# Substitutions in a nanobody against an HMA domain-containing protein

The target was an HMA domain-containing protein from Alphaproteobacteria.

Target sequence: METSTIRIAIRGLNEPWDASRIPAVLEEIGDALREEADISARLTADSMTIAIDVATDRLPDAATLLRDLGLI

Starting nanobody, numbered sequentially along the chain: DVQLVESGGGLVQAGGSLRLSCAASGFTFSEARMYWGRQAPGKGREWVSFIGKLGFIKAYASSVKGRFTISRDNAKNTLYLQMNNLKPEDTALYYCAKRAPGGGPSGPYSWGQGTQVTVSS

Predicted complex (target, then binder):
């Protein structure tokens, strides 16, 4: 299965934020994709960015939802 | 029935602050992702801010980032928008919104009636 990655800067998502809350932030984004658009995603983060992996044929819908939520 | 009722608008001088509230009923507020939008005279609706179910994720339009803060109190079924350093271009009808069921990635939304914010120079 081909996948594509959307990247989001962590600094802009939750201010003020606590690094210990990153797992909950990933869960909240994943829940939004699944609940609002029926999209399965693999979410990971490093210290600077969140990477959101979706099936390539779902990329347009995922991007549309993330833009509608103001996350990209 | 979903009801969203905004309050806290008014007339304020540029540089001033206002805090808007949105009282929610008719749905499980803690399960809803919430938004603020605004509509200035002669313009279309503008997305302003978003907050996730638990308030861990917040997003803002570039025109308000750093000046506006979205928050929620799930125990009180209330959404807030703190607006600081207000400018005349912030003059608009402000309304809260939630996504309606079955809308997919693009909506649709349920909207409140709005509260007027007028910023004089």
């Amino acid at each position: 299965m081909e996948t594509s990655t959307i990247r989001i800067a962590i600094r802009g998502l939750n201010e003020p934020w606590d690094a210990s809350r990153i797992p909950a932030v990933l869960e909240e984004i994943g829940d939004a994709l699944r609940e609002e658009a029926d999209i399965s995603a693999r979410l990971t983060a490093d210290s600077m960015t969140i990477a959101i992996d979706v099936a390539t044929d779902r990329l347009p819908d995922a991007a549309t939802l993330l833009r509608d939520l103001g996350l990209i | 029935d979903v009801q969203l009722v905004e309050s806290g608008g008014g007339l304020v001088q540029a540089g001033g602050s206002l805090r808007l509230s949105c009282a929610a009923s008719g749905f499980t507020f803690s399960e809803a992702r919430m938004y603020w939008g605004r509509q200035a005279p002669g313009k279309g609706r503008e997305w302003v801010s978003f907050i996730g179910k638990l308030g861990f994720i917040k997003a803002y339009a570039s025109s308000v980032k750093g000046r506006f803060t979205i928050s929620r109190d799930n125990a009180k079924n209330t959404l807030y928008l703190q607006m600081n350093n207000l400018k005349p271009e912030d003059t608009a009808l402000y309304y809260c919104a939630k996504r309606a069921p079955g809308g997919g990635p693009s909506g649709p939304y349920s909207w409140g009636q709005g509260t007027q914010v007028t910023v004089s120079s």

All structures and binding effects described here came from computation, not measurement.

## Phenylalanine 56 to lysine, tyrosine 109 to leucine

Predicted binding deteriorated sharply from the starting design, the first reference, after changing phenylalanine 56 to lysine and tyrosine 109 to leucine. In CDR2, Phe56 had touched target Ala24 and made a backbone hydrogen bond to Asn14, while Tyr109 in CDR3 had hydrogen-bonded to target Asp68. The mutant could not be placed reliably, leaving the cause unresolved.

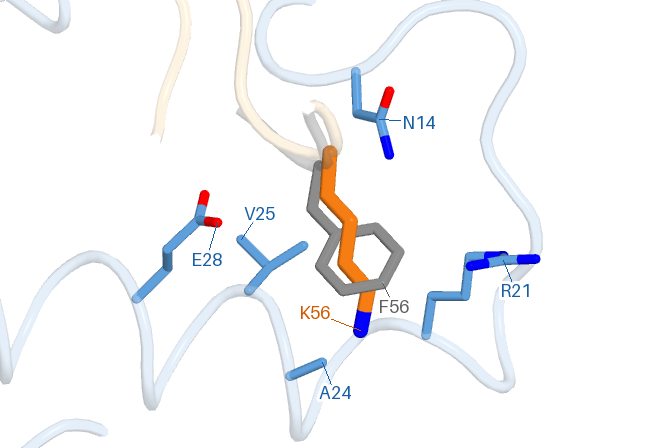
Phenylalanine 56 to lysine, overlaid on the earlier pose, with the old side chain gray, the new one orange, and target Asn14, Ala24 and neighbors blue. Here and below, any dashes link polar atoms that lie close in one sampled model; the text counts only contacts that most of the models share.

## Leucine 54 to phenylalanine, phenylalanine 56 to leucine

The binder with leucine 54 to phenylalanine and phenylalanine 56 to leucine was predicted to bind more avidly than the reference. In a shifted pose, Phe54 added packing against Ala24, Glu27 and Glu28 on a target helix, while Leu56 nestled among target Trp17, Arg21, Ala24, Val25 and Glu28. The swap apparently fitted CDR2 more closely to this surface, and the mutant became the reference.

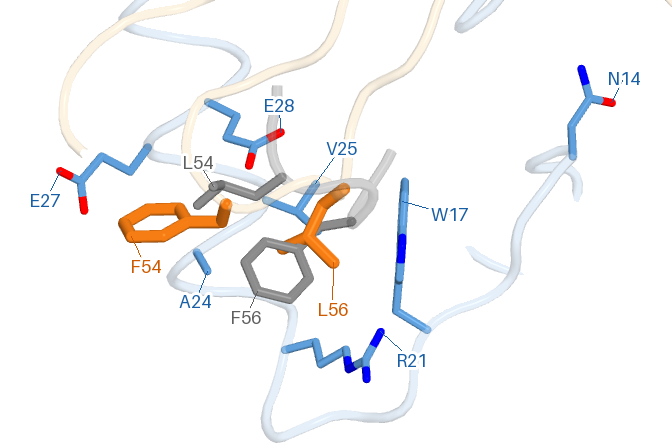
Leucine 54 to phenylalanine and phenylalanine 56 to leucine, near target Trp17, Ala24 and Glu28.

## Lysine 53 to asparagine, phenylalanine 54 to lysine

Calculations indicated that lysine 53 to asparagine with phenylalanine 54 to lysine strongly disfavored complex formation. Lys53 had formed salt bridges with target Glu27 and Asp31, whereas Asn53 only grazed Glu28. Lys54 paired with target Glu27 as the pose moved, but that seemingly could not replace both the original bridges and the aromatic packing.

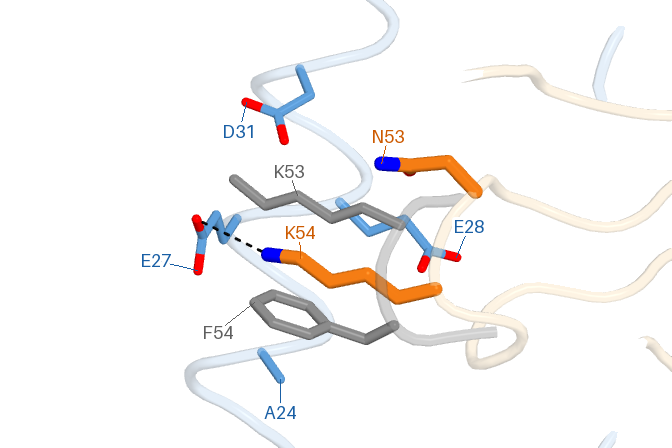
Lysine 53 to asparagine and phenylalanine 54 to lysine, near target Glu27, Glu28 and Asp31.

## Arginine 33 to asparagine, proline 105 to methionine

Changing arginine 33 to asparagine and proline 105 to methionine was expected to lower affinity. In CDR1, Asn33 hydrogen-bonded to target Asp31 and Glu36, giving up arginine's packing and its salt bridges to Glu35 and Glu36. In CDR3, Met105 reached target Leu65 but left Asp38. This mutant alone could not separate the two effects.

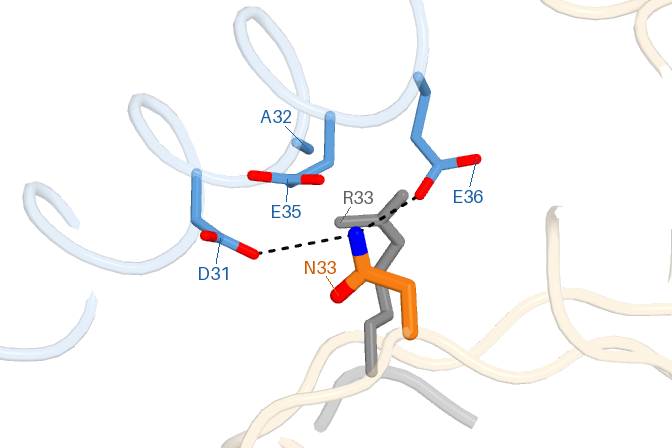
Arginine 33 to asparagine, beside target Asp31, Ala32, Glu35 and Glu36.

## Lysine 53 to arginine, isoleucine 57 to leucine

With lysine 53 to arginine and isoleucine 57 to leucine, the modelled binder gripped the target far worse. The pose shifted, and Arg53 paired with target Glu35 instead of Glu27 and Asp31. Leu57 kept target Glu28, Ile29 and Leu71 but lost Trp17 and Leu69. Charge and hydrophobicity were conserved, suggesting that shape mattered at one or both positions.

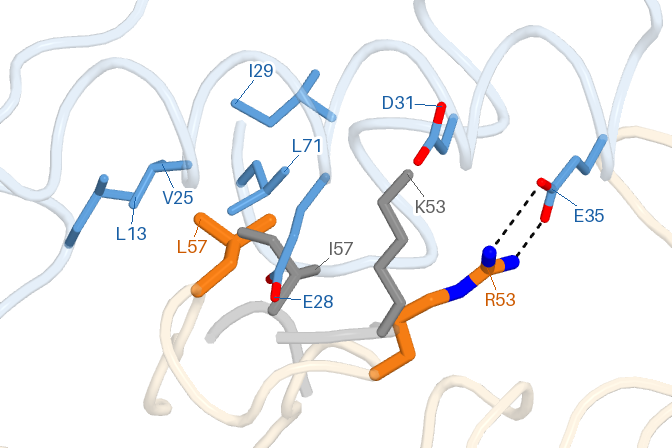
Lysine 53 to arginine and isoleucine 57 to leucine, near target Glu28, Ile29, Glu35 and Leu71.

## Proline 105 to alanine

For the proline 105 to alanine mutant, computed affinity held steady. Pro105 had rested against target Glu36 and Asp38, and alanine retained only the Asp38 contact. The proline ring therefore seemed to contribute little, and the reference was unchanged.

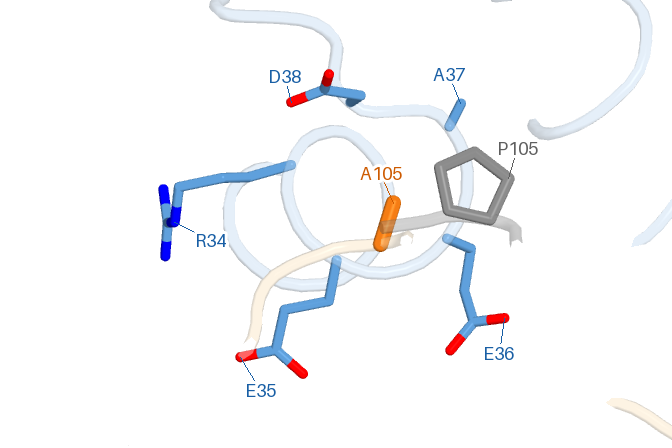
Proline 105 to alanine, beside target Glu36, Ala37 and Asp38.

## Tyrosine 35 to arginine

Predicted binding deteriorated after changing tyrosine 35 to arginine. The binder's Tyr35 had both lain against target Glu36 and hydrogen-bonded to it, whereas Arg35 offered a salt bridge. Taking charged groups out of water is costly, so the ion pair may have been worth less than the well-seated ring and its hydroxyl.

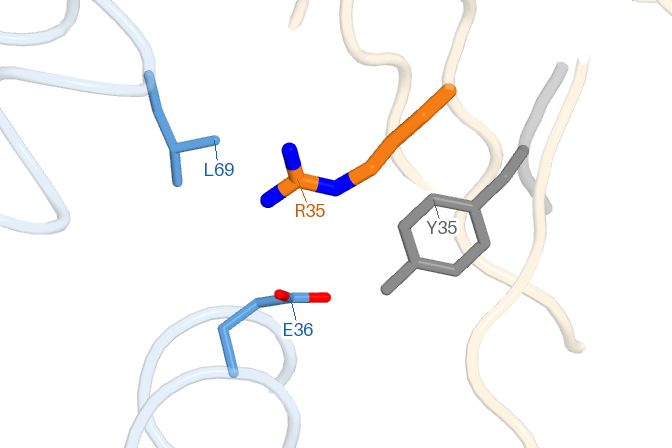
Tyrosine 35 to arginine, with target Glu36 and Leu69.

## Leucine 56 to arginine, arginine 99 to lysine, proline 105 to lysine

The binder with leucine 56 to arginine, arginine 99 to lysine and proline 105 to lysine was predicted to bind far less avidly than the reference. No dependable binding geometry emerged. Of the three original residues, Leu56 had been the most enclosed by the target, making its loss a plausible but unproven cause. Extra positive charge did not guarantee a fit to this acidic surface.

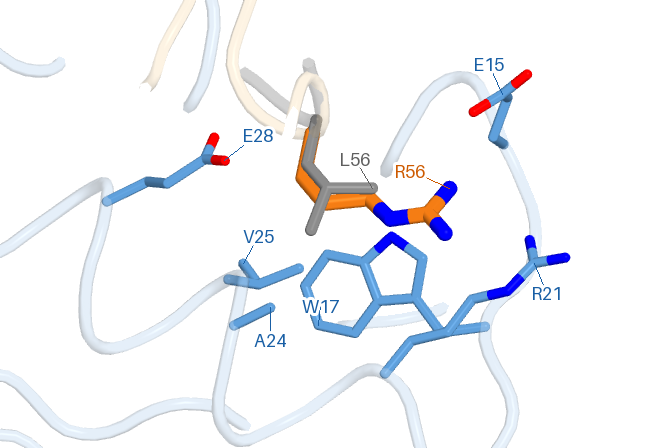
Leucine 56 to arginine, near target Trp17, Arg21, Val25 and Glu28.

## Phenylalanine 54 to leucine

Calculations indicated that returning phenylalanine 54 to leucine disfavored complex formation. Leu54 kept the backbone hydrogen bond to target Glu28, but packing against Ala24, Glu27 and Glu28 disappeared and the pose changed. This reversion isolated the value of Phe54, whose ring probably covered the alanine and the nonpolar stems of the glutamates.

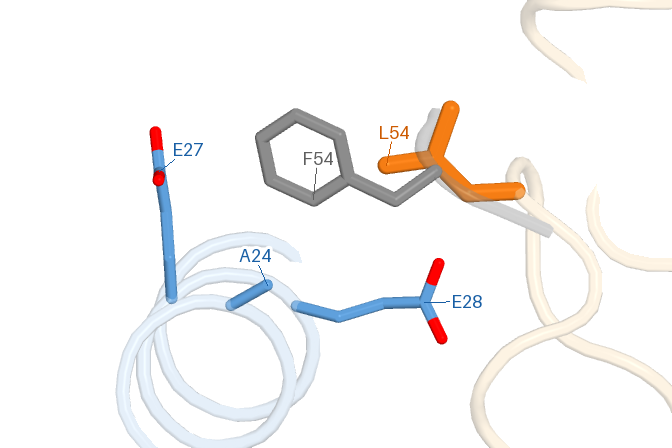
Phenylalanine 54 to leucine, with target Ala24, Glu27 and Glu28.

## Arginine 33 to asparagine

On its own, arginine 33 to asparagine was expected to lower affinity. Asn33 again hydrogen-bonded to target Asp31 and Glu36, at the expense of the salt bridges and the packing against Ala32 and Glu35. The substitution was thus unfavorable without Met105, although either lost charge or lost packing could have been responsible.

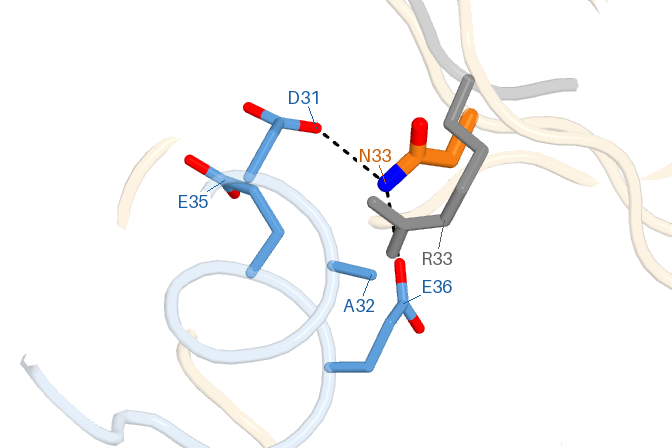
Arginine 33 to asparagine alone, with target Asp31, Ala32, Glu35 and Glu36.

## Leucine 56 to lysine

With leucine 56 to lysine, the modelled binder gripped the target worse. Lys56 still reached target Ala24 and Glu28, but lost Trp17, Arg21 and Val25 as the binder repositioned. A partly hydrophobic site bordered by an arginine was probably a poor home for a positive charge.

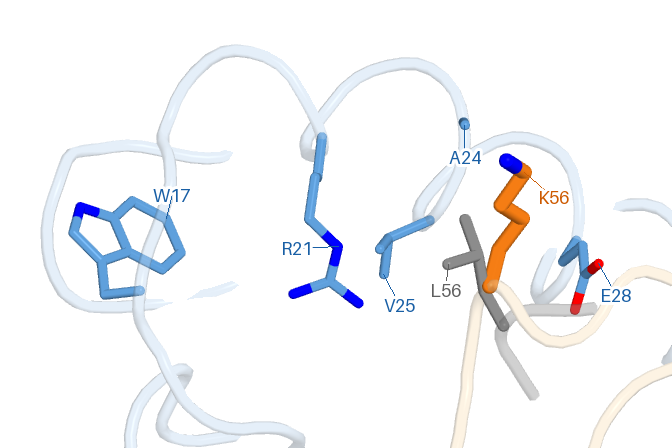
Leucine 56 to lysine, among target Trp17, Arg21, Ala24, Val25 and Glu28.

## Glycine 104 to asparagine

For the glycine 104 to asparagine mutant, predicted affinity stayed about the same. Gly104 in CDR3 had only brushed target Glu35, and Asn104 found no lasting partner, consistent with a peripheral position. The substitution was not carried forward.

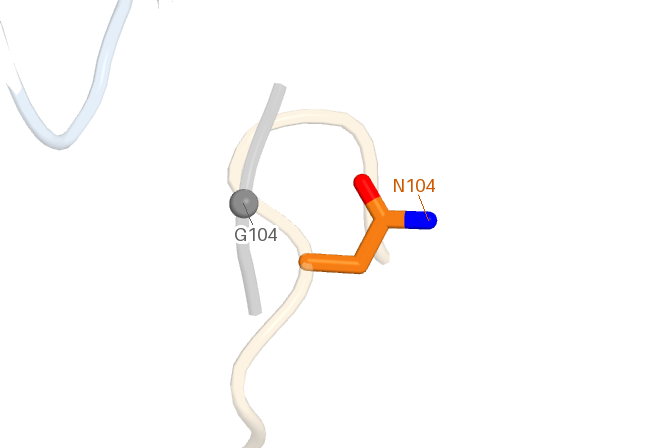
Glycine 104 to asparagine, with the old binder overlaid on the new pose and no target residue close enough to draw.

## Alanine 59 to isoleucine, arginine 99 to lysine

Computed binding deteriorated after changing alanine 59 to isoleucine and arginine 99 to lysine. Ile59 added target Asp68 to alanine's contact with Leu69, and Lys99 hydrogen-bonded to the backbone of target Glu35, which Arg99 had hardly touched. However, the binder's Arg33 lost its salt bridge to that glutamate. These mixed changes did not clearly explain the result.

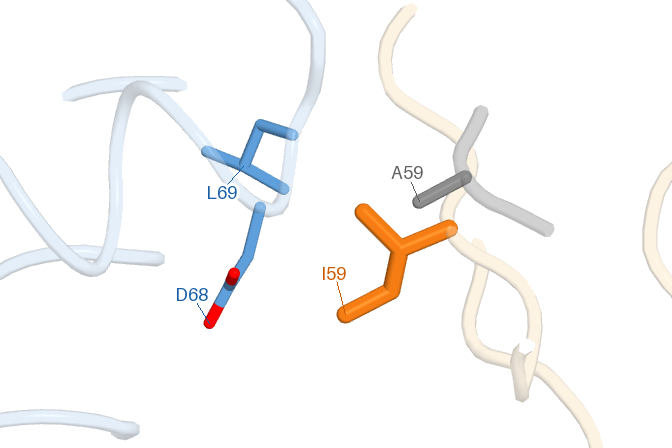
Alanine 59 to isoleucine, beside target Asp68 and Leu69.

## Arginine 33 to isoleucine

Changing arginine 33 to isoleucine was expected to raise affinity. Ile33 gave up the salt bridges to target Glu35 and Glu36 but sat against Asp31, Ala32 and Glu35, and the binder's Phe50 gained contact with target Ala32. Set beside the asparagine result, this suggested that packing against the helix mattered more here than charge. The mutant became the reference.

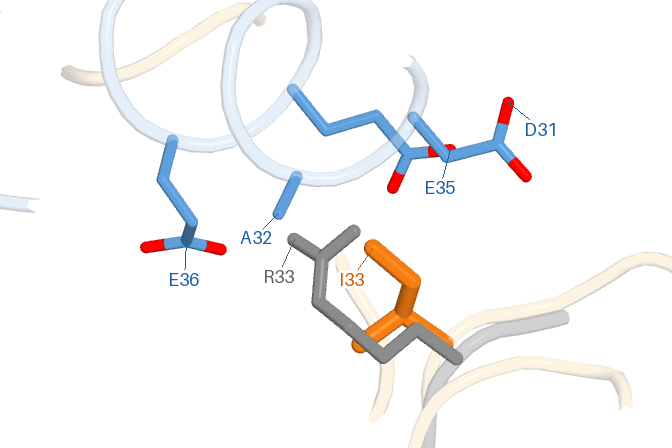
Arginine 33 to isoleucine, with target Asp31, Ala32, Glu35 and Glu36.

## Arginine 99 to tyrosine, tyrosine 109 to histidine

With arginine 99 to tyrosine and tyrosine 109 to histidine, the binder's predicted grip was far worse. In the new reference, Arg99 formed a salt bridge with target Glu36. Tyr99 lost it while preserving a hydrogen bond to the target's Glu35 backbone, and His109 lost tyrosine's marginal contact with Glu36. With Arg33 gone, the charge at binder position 99 may have become more important.

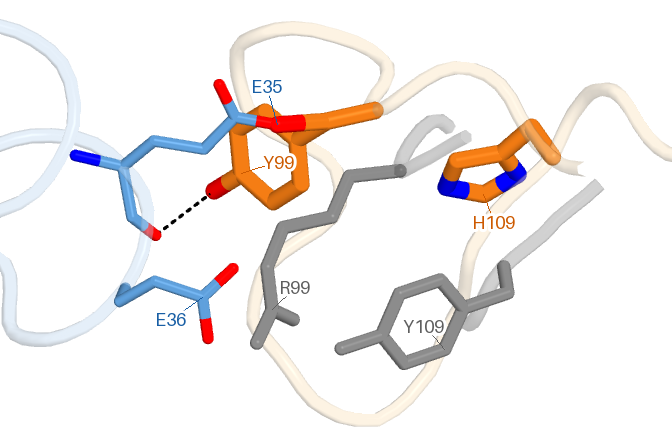
Arginine 99 to tyrosine and tyrosine 109 to histidine, with target Glu35 and Glu36.

## Leucine 56 to histidine, arginine 99 to glutamate

For the mutant combining leucine 56 to histidine and arginine 99 to glutamate, computed affinity declined steeply. No trustworthy complex was obtained. Histidine may have been too polar for leucine's site near target Trp17 and Val25, and Glu99 may have been repelled by target Glu35 and Glu36, but neither effect was isolated.

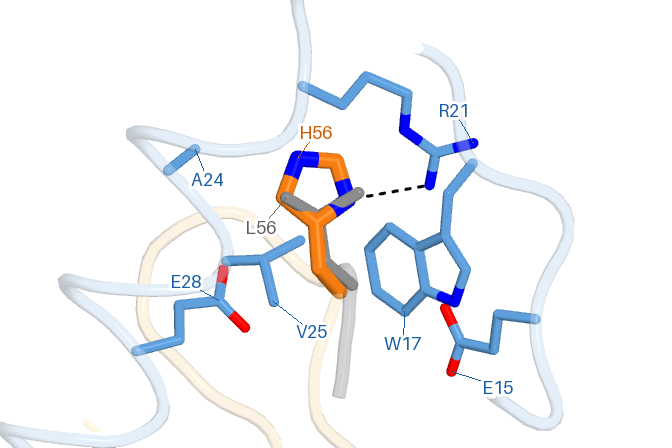
Leucine 56 to histidine, near target Trp17, Arg21, Val25 and Glu28.

## Alanine 59 to tryptophan, glycine 107 to alanine, tyrosine 109 to phenylalanine

Predicted binding improved after changing alanine 59 to tryptophan, glycine 107 to alanine and tyrosine 109 to phenylalanine. Trp59 covered target Asp68 as well as Leu69, and the binder's Arg99 gained a salt bridge to target Glu35. Ala107 and Phe109 made no persistent target contact, so the broad indole ring was the likeliest contributor, although indirect effects on CDR3 remained possible. All three entered the reference.

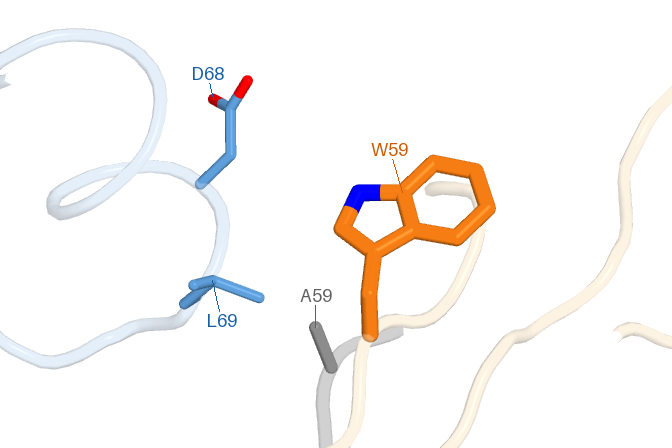
Alanine 59 to tryptophan, beside target Asp68 and Leu69.

## Tyrosine 35 to phenylalanine, leucine 56 to valine

The binder with tyrosine 35 to phenylalanine and leucine 56 to valine was predicted to bind far less avidly than the reference. Phe35 still touched target Glu36 but lacked the hydroxyl for a hydrogen bond. The shorter Val56 kept target Val25 and Glu28 but no longer reached Trp17, Arg21 or Ala24. Either small deletion could have contributed.

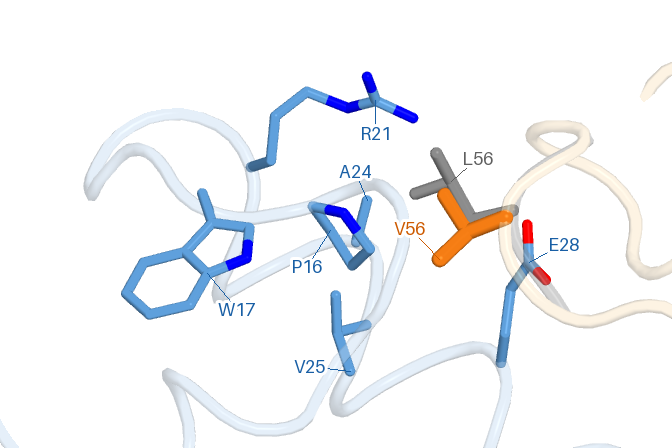
Leucine 56 to valine, among target Trp17, Arg21, Ala24, Val25 and Glu28.

## Tryptophan 59 to alanine, proline 105 to alanine

Calculations indicated that tryptophan 59 to alanine with proline 105 to alanine disfavored complex formation. Ala59 lost target Asp68, and the bridge from binder Arg99 to target Glu35 disappeared. Ala105 traded some packing for backbone hydrogen bonds to target Glu35 and Asp38. Since Ala105 had been neutral in an earlier reference, removal of the tryptophan was the more probable cause.

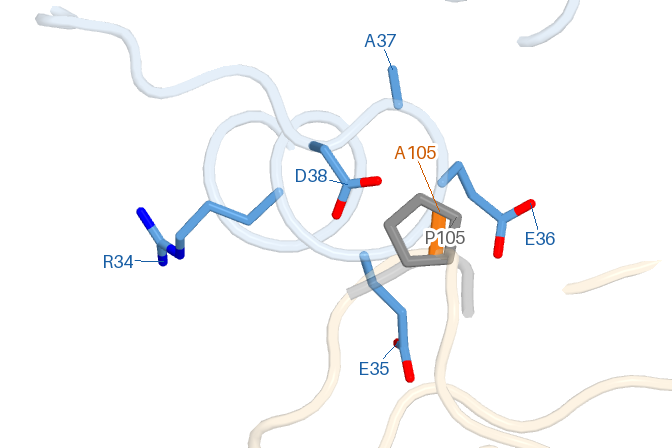
Proline 105 to alanine, with target Glu35, Glu36, Ala37 and Asp38.

## The final design and what the predictions favored

The best design carried arginine 33 to isoleucine, leucine 54 to phenylalanine, phenylalanine 56 to leucine, alanine 59 to tryptophan, glycine 107 to alanine and tyrosine 109 to phenylalanine. It was predicted to bind far better than the starting nanobody, with a confidently modelled interface.

Final sequence: DVQLVESGGGLVQAGGSLRLSCAASGFTFSEAIMYWGRQAPGKGREWVSFIGKFGLIKWYASSVKGRFTISRDNAKNTLYLQMNNLKPEDTALYYCAKRAPGGGPSAPFSWGQGTQVTVSS

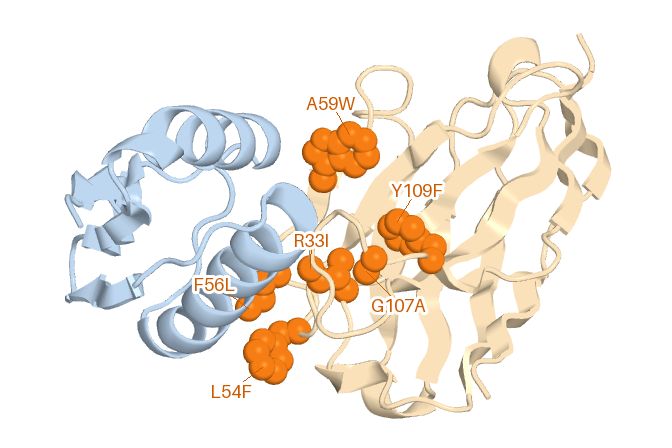
The final complex, with the target pale blue, the binder pale orange, and side chains that differ from the start as orange spheres.

Although the target surface was acidic, the predictions favored closely fitted nonpolar side chains. CDR2 supplied most of them: an aromatic ring at position 54 over target Ala24, Glu27 and Glu28, leucine at 56 against Trp17 and Val25, isoleucine at 57 against Ile29, Leu69 and Leu71, and probably tryptophan at 59 over Asp68 and Leu69. The backbone of binder residues 54 to 57 hydrogen-bonded to target Glu28.

In CDR1, the predictions favored isoleucine at 33 against the target helix and tyrosine at 35, hydrogen-bonded to target Glu36. Positive charge appeared useful where it had specific partners, with binder Lys53 facing target Glu27 and Asp31, and binder Arg99 facing target Glu35 and Glu36. The evidence at binder positions 53, 57, 59 and 99 came only from combined substitutions, while 104 and 105 tolerated asparagine and alanine, respectively.

The predictions argued against asparagine at binder position 33, arginine at 35, loss of the ring at 54 and a charged side chain at 56. They also discouraged assuming that conservative substitutions were safe, since pairs of them produced large losses in computed binding.